Substitutions in a nanobody against a Roadblock/LAMTOR2 domain-containing protein

The target is the Roadblock/LAMTOR2 domain-containing protein from Methanomicrobiales, and the sequence may be one domain of it: MLPDGVSLGRLQGPLAALATISPRFTGAVRIDGSGGTGFVLVQGGNPYAAVYQATGENLVLNGDEAYRYLLDRPSLDYELIAYTSEETGAARAVSEEIGCLMSGDGAGPAASAGSLSAGCLEHIARQPGVIAVSVFHEGFALQSLGSADFEQVAAVAEDLLRAGTRITGDMDMGDLSQVILETPVGKLIIAPYRDLSVCVLAKPGANLGLIRLSIRGMQDQAP
The starting nanobody, with residues numbered sequentially along the chain: EVQLLESGGGLVQAGDSLRLSCAASGRTSSITAVGWFRQAPGKEREFVAAIILSLNLLYYADSVKGRFTISRDNAKNTVYLQMNSLKPEDTAIYYCAADVSEILSLKFSPGDYDYWGQGTQVTVSS

The two are predicted to dock like this:
């Protein structure tokens, strides 16, 4: 019924972890474990259909109710199945037929984080001179574009934001908007956004004004 | 620096179980994930299982799913690989590896891991 797709692996853990490890995932999360069976369908990090039936229960949860229940589980056994655009279209058609579509965009933590970062990160990355861009949460990259070692950047960026916030607070300057490091070999721009941090690595000749406008566009965007 | 020490290997018969341990020491707070790999004679080192610690997310190679289980003991800084229903094909040197990258993703290649133990031999006879 659903497309076969391509398995990316079998996982055991909270469903919310998917937003961290694959924030733009497109495909099916097949849930199969001792507690029950079901699936969640996702496009670009946005869940749009869900089904779950607990073992020994007659009632099948569908849509938003299934997704919320699955998000609340501390651990699930699941398999990630990647879909192409064509397979996604087929999966949506099946979901309409069996009535498991979620209302709205299914704005769970994964969908919310993925939606906010995906298009905006790509726009920032296309600015002249940008080497790499990443979004972090508590020192962990949620999504990155470009070729750079964000491992070291994430640790430093969180420390710099914390220090900057302390300084602006001590001086009664309002909320910190950006931290900019400029060196002969590059520029590093770090900005808070809601519960996240954005970091941009750029060449020495990059136009800071254009990069800052792109970051501001992300910060101002209602997803 | 991080140091890893595997233990628990040995010679067993097909169908038996073994539990491997990977004890971490040094800067263990920098570890974001622990993986198990194995290398059979004449073959390349291949992925077996891993855990992303902060997410409590476990993942497995297809060849070992349902038979092997990875787990951890936070108090002892130790990760375990429980290997059930062992087959002669599971014969290999088993290595644990630590990822200290702050990028959390599914990592299947030896090159994705920064620190390695010396390995422990598992031999499964017919």
């Amino acid at each position: 019924m659903l497309p076969d797709g391509v398995s990316l692996g079998r996982l055991q853990g909270p469903l919310a972890a998917l937003a961290t490890i694959s924030p733009r995932f497109t495909g099916a999360v097949r849930i199969d474990g001792s507690g029950g069976t079901g699936f969640v369908l996702v496009q670009g990090g946005n869940p749009y259909a869900a089904v779950y039936q607990a073992t020994g229960e007659n009632l099948v949860l569908n849509g938003d109710e299934a997704y919320r229940y699955l998000l609340d589980r501390p651990s699930l056994d699941y398999e990630l199945i990647a879909y192409t655009s064509e397979e996604t279209g087929a999966a949506r058609a099946v979901s309409e037929e069996i009535g498991c579509l979620m209302s709205g965009d299914g704005a769970g933590p994964a969908a919310s984080a993925g939606s906010l970062s995906a298009g905006c990160l790509e726009h920032i990355a296309r600015q002249p001179g940008v080497i790499a861009v990443s979004v972090f949460h508590e020192g962990f990259a949620l999504q990155s574009l470009g070729s750079a070692d964000f491992e070291q950047v994430a640790a430093v960026a969180e420390d710099l934001l914390r220090a900057g916030t302390r300084i602006t607070g001590d001086m009664d300057m309002g909320d910190l908007s950006q931290v900019i490091l400029e060196t002969p070999v590059g520029k590093l721009i770090i900005a808070p956004y809601r519960d996240l941090s954005v970091c941009v690595l750029a060449k020495p000749g990059a136009n800071l004004g254009l990069i800052r406008l792109s970051i501001r566009g992300m910060q101002d965007q209602a997803p | 620096e991080v140091q890893l020490l595997e233990s628990g290997g040995g010679l067993v018969q097909a169908g038996d179980s073994l539990r491997l341990s990977c004890a971490a020491s040094g800067r263990t707070s920098s570890i974001t994930a622990v993986g198990w790999f194995r290398q059979a004679p004449g073959k390349e080192r291949e992925f077996v299982a891993a855990i992303i610690l902060s997410l409590n997310l476990l993942y497995y190679a297809d060849s070992v799913k349902g038979r092997f289980t990875i787990s951890r003991d936070n108090a002892k800084n130790t990760v375990y690989l429980q290997m059930n229903s062992l087959k002669p094909e599971d014969t290999a040197i088993y290595y644990c590896a630590a990822d200290v990258s702050e990028i959390l993703s599914l990592k299947f290649s030896p090159g994705d891991y920064d620190y390695w133990g010396q390995g422990t031999q598992v031999t499964v006879s017919s």

All structures and binding effects described here are computed by a structure prediction model, not measured, and real binding may differ.

The first mutant carries N56D, a substitution in CDR2 of the starting nanobody. It is predicted to bind more tightly than the start. N56 sits at the edge of the interface, making only loose contact with the target's Q12, G13 and P14, and D56 is placed in much the same way. The nanobody as a whole shifts slightly on the target, but the contacts do not explain the gain. Asparagine and aspartate are similar in size, so the main chemical difference is the added negative charge. D56 is carried forward, and this mutant becomes the reference.

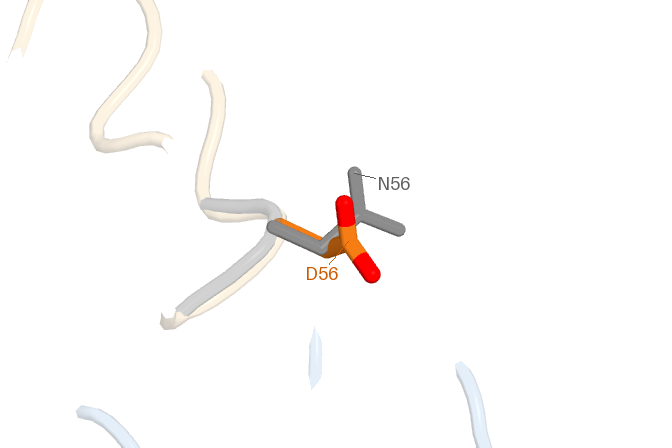
Close-up of N56D, with the old side chain in gray, the new one in orange and the target in blue; no target residue is close enough to be drawn. Each close-up shows one of several predicted models, with close polar atoms joined by dashes; the text goes by what most predictions agree on, which may be fewer bonds.

The second mutant combines L55I and Y59Q in CDR2 with I103S in CDR3. Together these are predicted to be severely damaging, and the model no longer settles on a reliable placement for the nanobody. In the reference, L55 rests against A17 and T20 on a target helix, Y59 covers L11 on a target strand, and I103 has no steady contact with the target. Two of the three substitutions replace a largely hydrophobic side chain with a polar one, which probably weakens the nonpolar contact surface. Since the three are not tested apart, none can be singled out. The reference is unchanged.

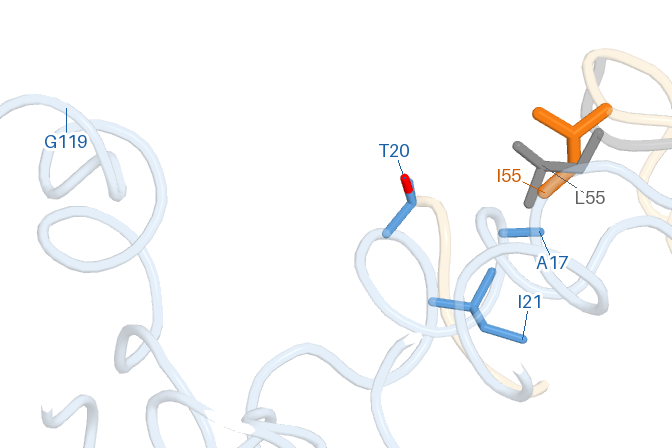
Close-up of L55I, with the target's A17, T20, I21 and G119 drawn.

The next mutant brings together S54D and Y59E in CDR2 and E102Y in CDR3. Predicted affinity falls steeply, again without a dependable placement. Neither S54 nor E102 steadily touches the target in the reference, so Y59, lying over the target's L11, is the only one of the three with a clear contact to lose. Glutamate is smaller than tyrosine and charged, so it likely offers L11 less nonpolar surface. That is only a partial account, because the other two substitutions may also contribute. The reference stays as it was.

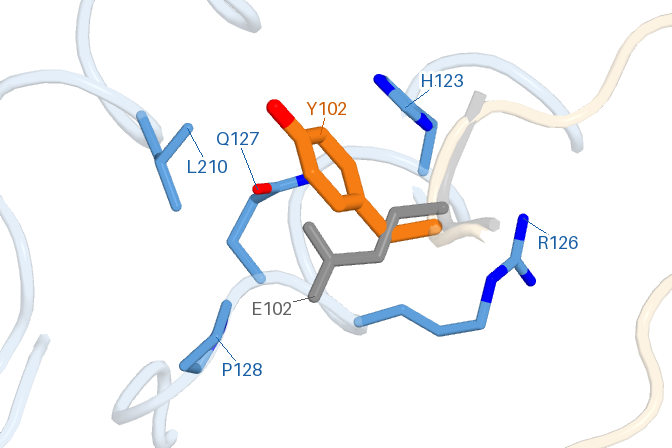
Close-up of E102Y, laid onto the earlier design's pose, with the target's H123, R126, Q127, P128 and L210 drawn.

Y59I tests position 59 alone. It is predicted to impair binding, though less drastically than the two previous mutants. I59 still lies against the target's L11, so the direct contact survives in some form. Around it, the nanobody's F108 gains contact with the target's L8, while its L106 loses contact with L11. Isoleucine is hydrophobic but smaller than tyrosine and has no aromatic ring, so it may cover this patch less fully. Y59 remains in the reference.

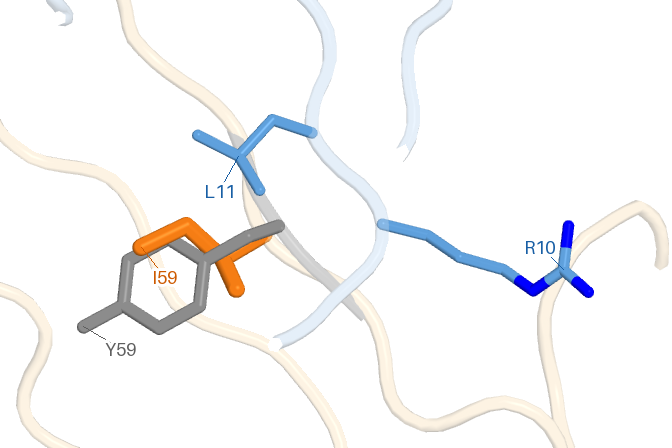
Close-up of Y59I, with the target's R10 and L11 drawn.

The following mutant pairs L58Q in CDR2 with L104Y in CDR3. The pair is predicted to bind more weakly than the reference. At position 58, the backbone hydrogen bond with the backbone of the target's Q12 is kept, but the side chain no longer rests against Q12 as leucine did. At position 104, tyrosine still contacts T20 on the target helix, as leucine does. The lost side-chain contact at position 58 may account for part of the drop, but the larger Y104 could matter too, and the pair does not separate them. Neither change is kept.

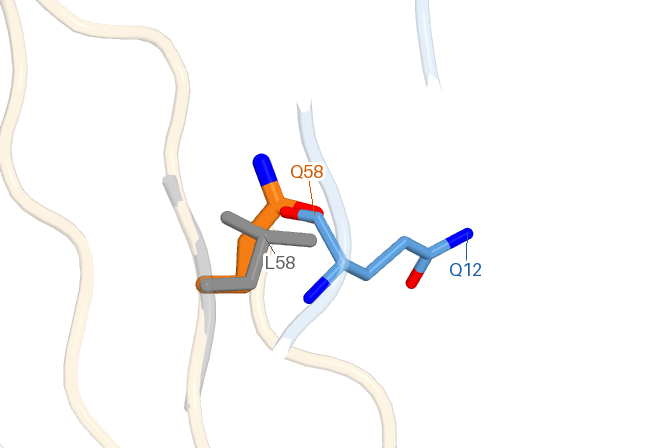
Close-up of L58Q, with the target's Q12 drawn.

L57F and Y59S, both in CDR2, are made together in the next mutant. Predicted affinity falls sharply, and the placement is no longer reliable. L57 sits in a nonpolar part of the interface, touching the target's L11, A17 and I21, while Y59 also covers L11. Phenylalanine is bulkier than leucine and serine is far smaller than tyrosine, so the pair may crowd one spot while emptying its neighbor. How much each contributes is not resolved. The reference keeps L57 and Y59.

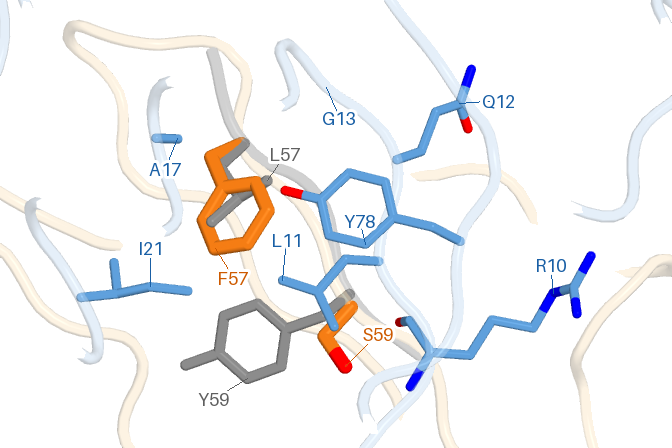
Close-up of L57F and Y59S, laid onto the earlier design's pose, with the target's R10, L11, Q12, G13, A17, I21 and Y78 drawn.

L58K in CDR2 is now combined with F108Y in CDR3. This mutant is predicted to improve binding. K58 keeps both features of L58: the backbone hydrogen bond with the target's Q12 and the side-chain contact with the same residue. F108 was only loosely near L8 and G9 on a target strand, whereas the side chain of Y108 forms a hydrogen bond to the backbone of L8. The nanobody's Y60 also gains a hydrogen bond to Q12. Tyrosine has a hydroxyl group that phenylalanine lacks, which probably makes the new bond to L8 possible, although the gain belongs to the pair. K58 and Y108 join D56 in the new reference.

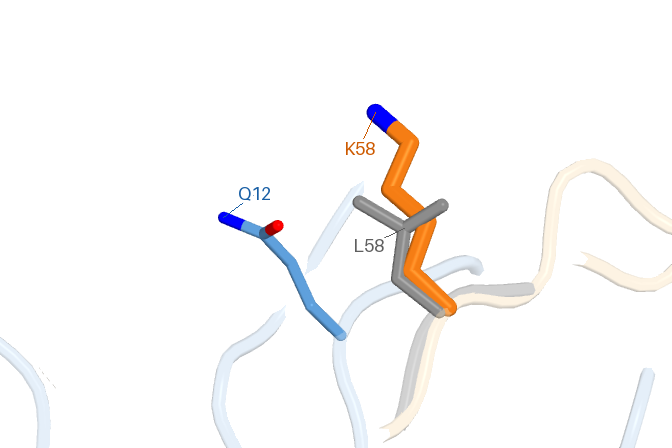
Close-up of L58K, with the target's Q12 drawn.

D56L returns to the edge of CDR2, this time as a single substitution. It is predicted to be strongly damaging, with no trustworthy placement. D56 makes only loose contact with the target's Q12, G13 and P14, so the loss is much larger than its contacts would suggest. Leucine removes the negative charge and puts a hydrophobic side chain where a polar one had been, and this site may simply suit polar residues better. D56 stays.

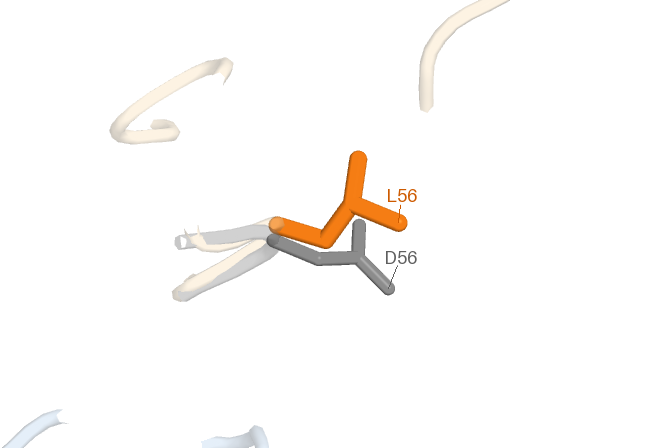
Close-up of D56L, laid onto the earlier design's pose; no target residue is close enough to be drawn.

The next mutant has two neighboring CDR2 substitutions, L55V and D56G. Together they are predicted to weaken binding greatly, and the placement becomes unreliable. L55 contacts the target's A17 and T20, and valine, being smaller, probably fills that space less well. Glycine removes the side chain of D56 altogether. Position 56 has already proved sensitive on its own, so the loss cannot be assigned to L55V. Both original residues remain in the reference.

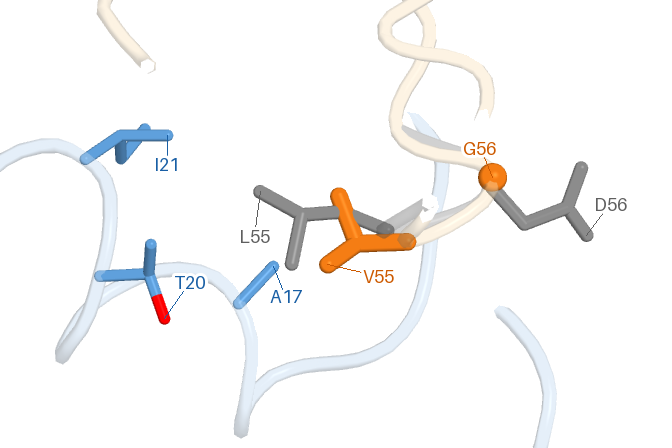
Close-up of L55V and D56G, laid onto the earlier design's pose, with the target's A17, T20 and I21 drawn.

S105R places a large, positively charged side chain in CDR3. It is predicted to be tolerated, with affinity essentially unchanged. S105 was only loosely near the target's I21. R105 reaches D159 on another target helix, lies against it and forms a salt bridge, as expected for opposite charges. Why this visible new contact brings no predicted gain is not clear from the structure. The reference keeps S105.

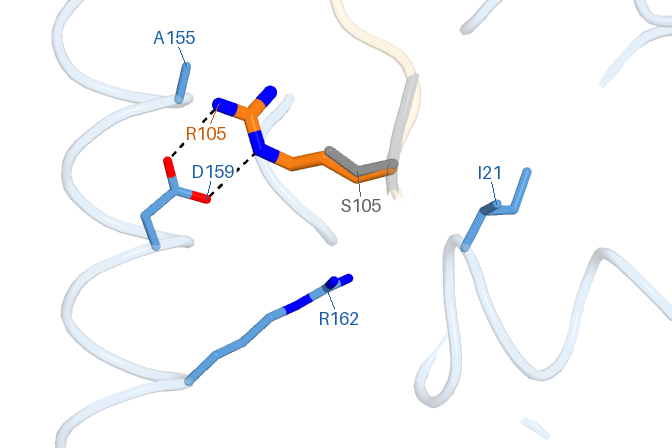
Close-up of S105R, with the target's I21, A155, D159 and R162 drawn.

The same S105R is then combined with A33E in CDR1 and Y59K in CDR2. The triple mutant is predicted to bind more tightly than the reference. R105 again forms the salt bridge with the target's D159 and now also touches A155. K59 still covers L11, perhaps through the long nonpolar part of its side chain, while E33, like A33, has no steady contact with the target. Elsewhere in the nanobody, the backbone of L104 gains a hydrogen bond to the target's R162, L106 gains contact with L8, and Y108 gains contact with F140, while Y60 loses its hydrogen bond to Q12. S105R alone made little difference, so the gain depends on Y59K, A33E or the combination, and which of these is not resolved. All three substitutions enter the reference.

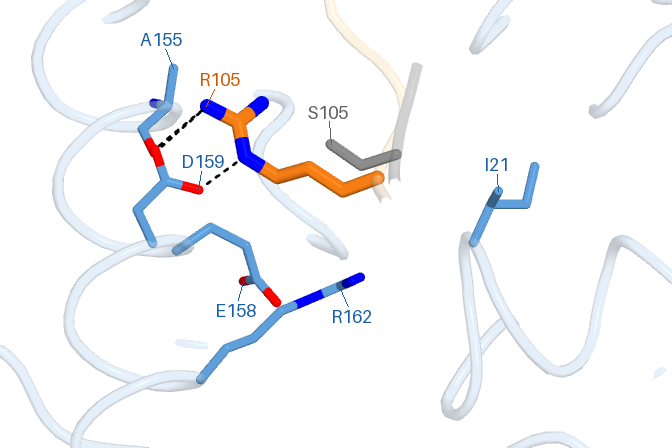
Close-up of S105R in the triple mutant, with the target's I21, A155, E158, D159 and R162 drawn.

L57N changes a single CDR2 residue. Predicted affinity falls steeply, and the model loses a reliable placement. In the current reference, L57 touches the target's G13, A17 and I21. Asparagine is similar in size to leucine but polar, so it is likely a poor partner for the nonpolar side chains of A17 and I21. With no other substitution present, the loss can be traced to this position. L57 is retained.

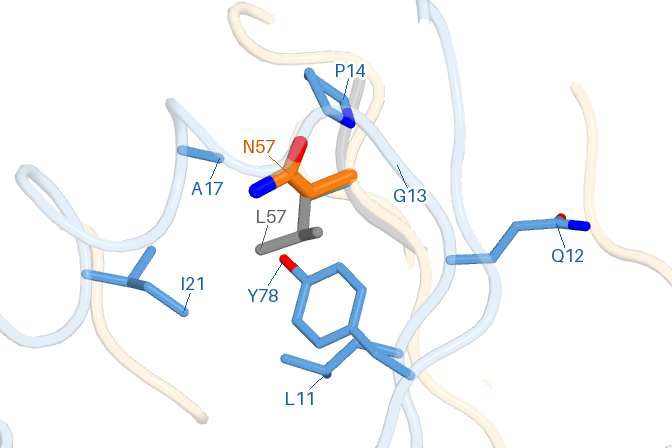
Close-up of L57N, laid onto the earlier design's pose, with the target's L11, Q12, G13, P14, A17, I21 and Y78 drawn.

R105H tests the CDR3 arginine within the current reference. It is predicted to be highly damaging. H105 makes only loose contact with the target's I21, and the contacts with A155 and D159 are gone, including the salt bridge. Histidine is shorter than arginine and often uncharged, which probably explains the lost link to D159. The damage spreads: the nanobody's K65 loses its salt bridge with D77 and sits near the like-charged R10, the backbone of L104 loses its hydrogen bond to R162, and L106 loses contact with L8. R105 stays in the reference.

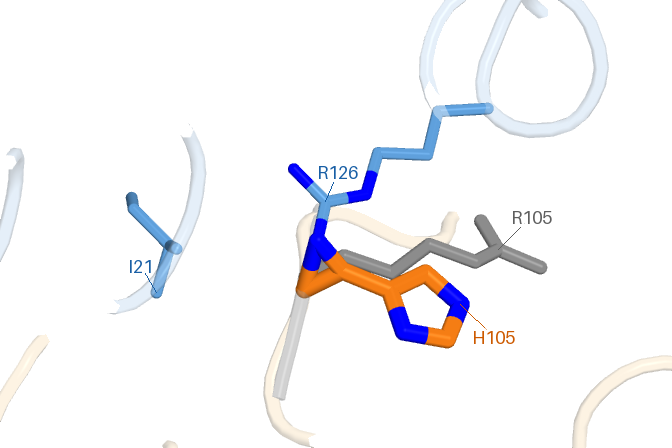
Close-up of R105H, with the target's I21 and R126 drawn.

The next mutant joins two CDR3 substitutions, L104F and Y108I. Together they are predicted to weaken binding severely. F104 still touches the target's T20, but the backbone hydrogen bond to R162 is lost. Y108 had bonded through its side chain to the backbone of L8 and lain against F140, while I108 has no steady contact. The nanobody shifts on the target, and Y60 loses its backbone hydrogen bond with R10, R105 its contact with D159, and L106 its contact with L11. Isoleucine's side chain cannot form hydrogen bonds, which likely explains the lost link to L8, but the overall drop belongs to the pair. The reference keeps L104 and Y108.

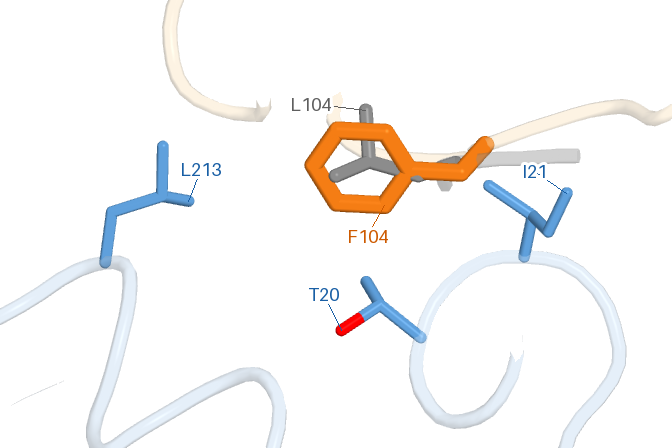
Close-up of L104F, with the target's T20, I21 and L213 drawn.

The best design is therefore the triple mutant with A33E, Y59K and S105R, which also carries the earlier N56D, L58K and F108Y. It is predicted to bind far more tightly than the starting nanobody.

The final design: EVQLLESGGGLVQAGDSLRLSCAASGRTSSITEVGWFRQAPGKEREFVAAIILSLDLKKYADSVKGRFTISRDNAKNTVYLQMNSLKPEDTAIYYCAADVSEILRLKYSPGDYDYWGQGTQVTVSS

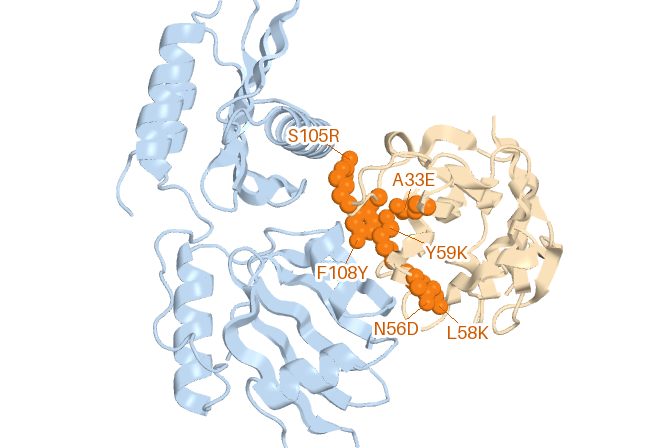
The whole final complex, with the target in pale blue, the nanobody in pale orange and the side chains that differ from the start as orange spheres.

The predictions favor a binder that sets a nonpolar CDR2 against the target's L11, A17, T20 and I21. L57 is the clearest requirement: asparagine alone is strongly damaging there, and phenylalanine fails in a pair. Leucine also looks best at position 55, though isoleucine and valine were tried only alongside other changes. Position 59 needs a side chain that covers L11 well. Tyrosine and lysine both serve, isoleucine alone is worse, and glutamine, glutamate and serine appear only in mutants that fail. At position 58, leucine or lysine keeps contact with Q12, while glutamine does not. Position 56 favors aspartate, and a hydrophobic leucine there is best avoided, even though the contacts do not show why.

In CDR3, the predictions favor charge and hydrogen bonding around a nonpolar center. R105 pairs with the target's D159; its value depends on its surroundings, since it adds little to one reference yet its replacement by histidine is very costly in a later one. Y108 suits the L8 and F140 region, and L104 suits T20 and R162, though the evidence for both comes from paired changes. L106, which touches L8, L11, I21 and F140, was never varied but appears central. At the framework edge, D62 pairs with the target's R10 and K65 with D77, so these charges are worth keeping. The nanobody's D112 lies near the like-charged D159, an untested spot where added negative charge would be a doubtful choice.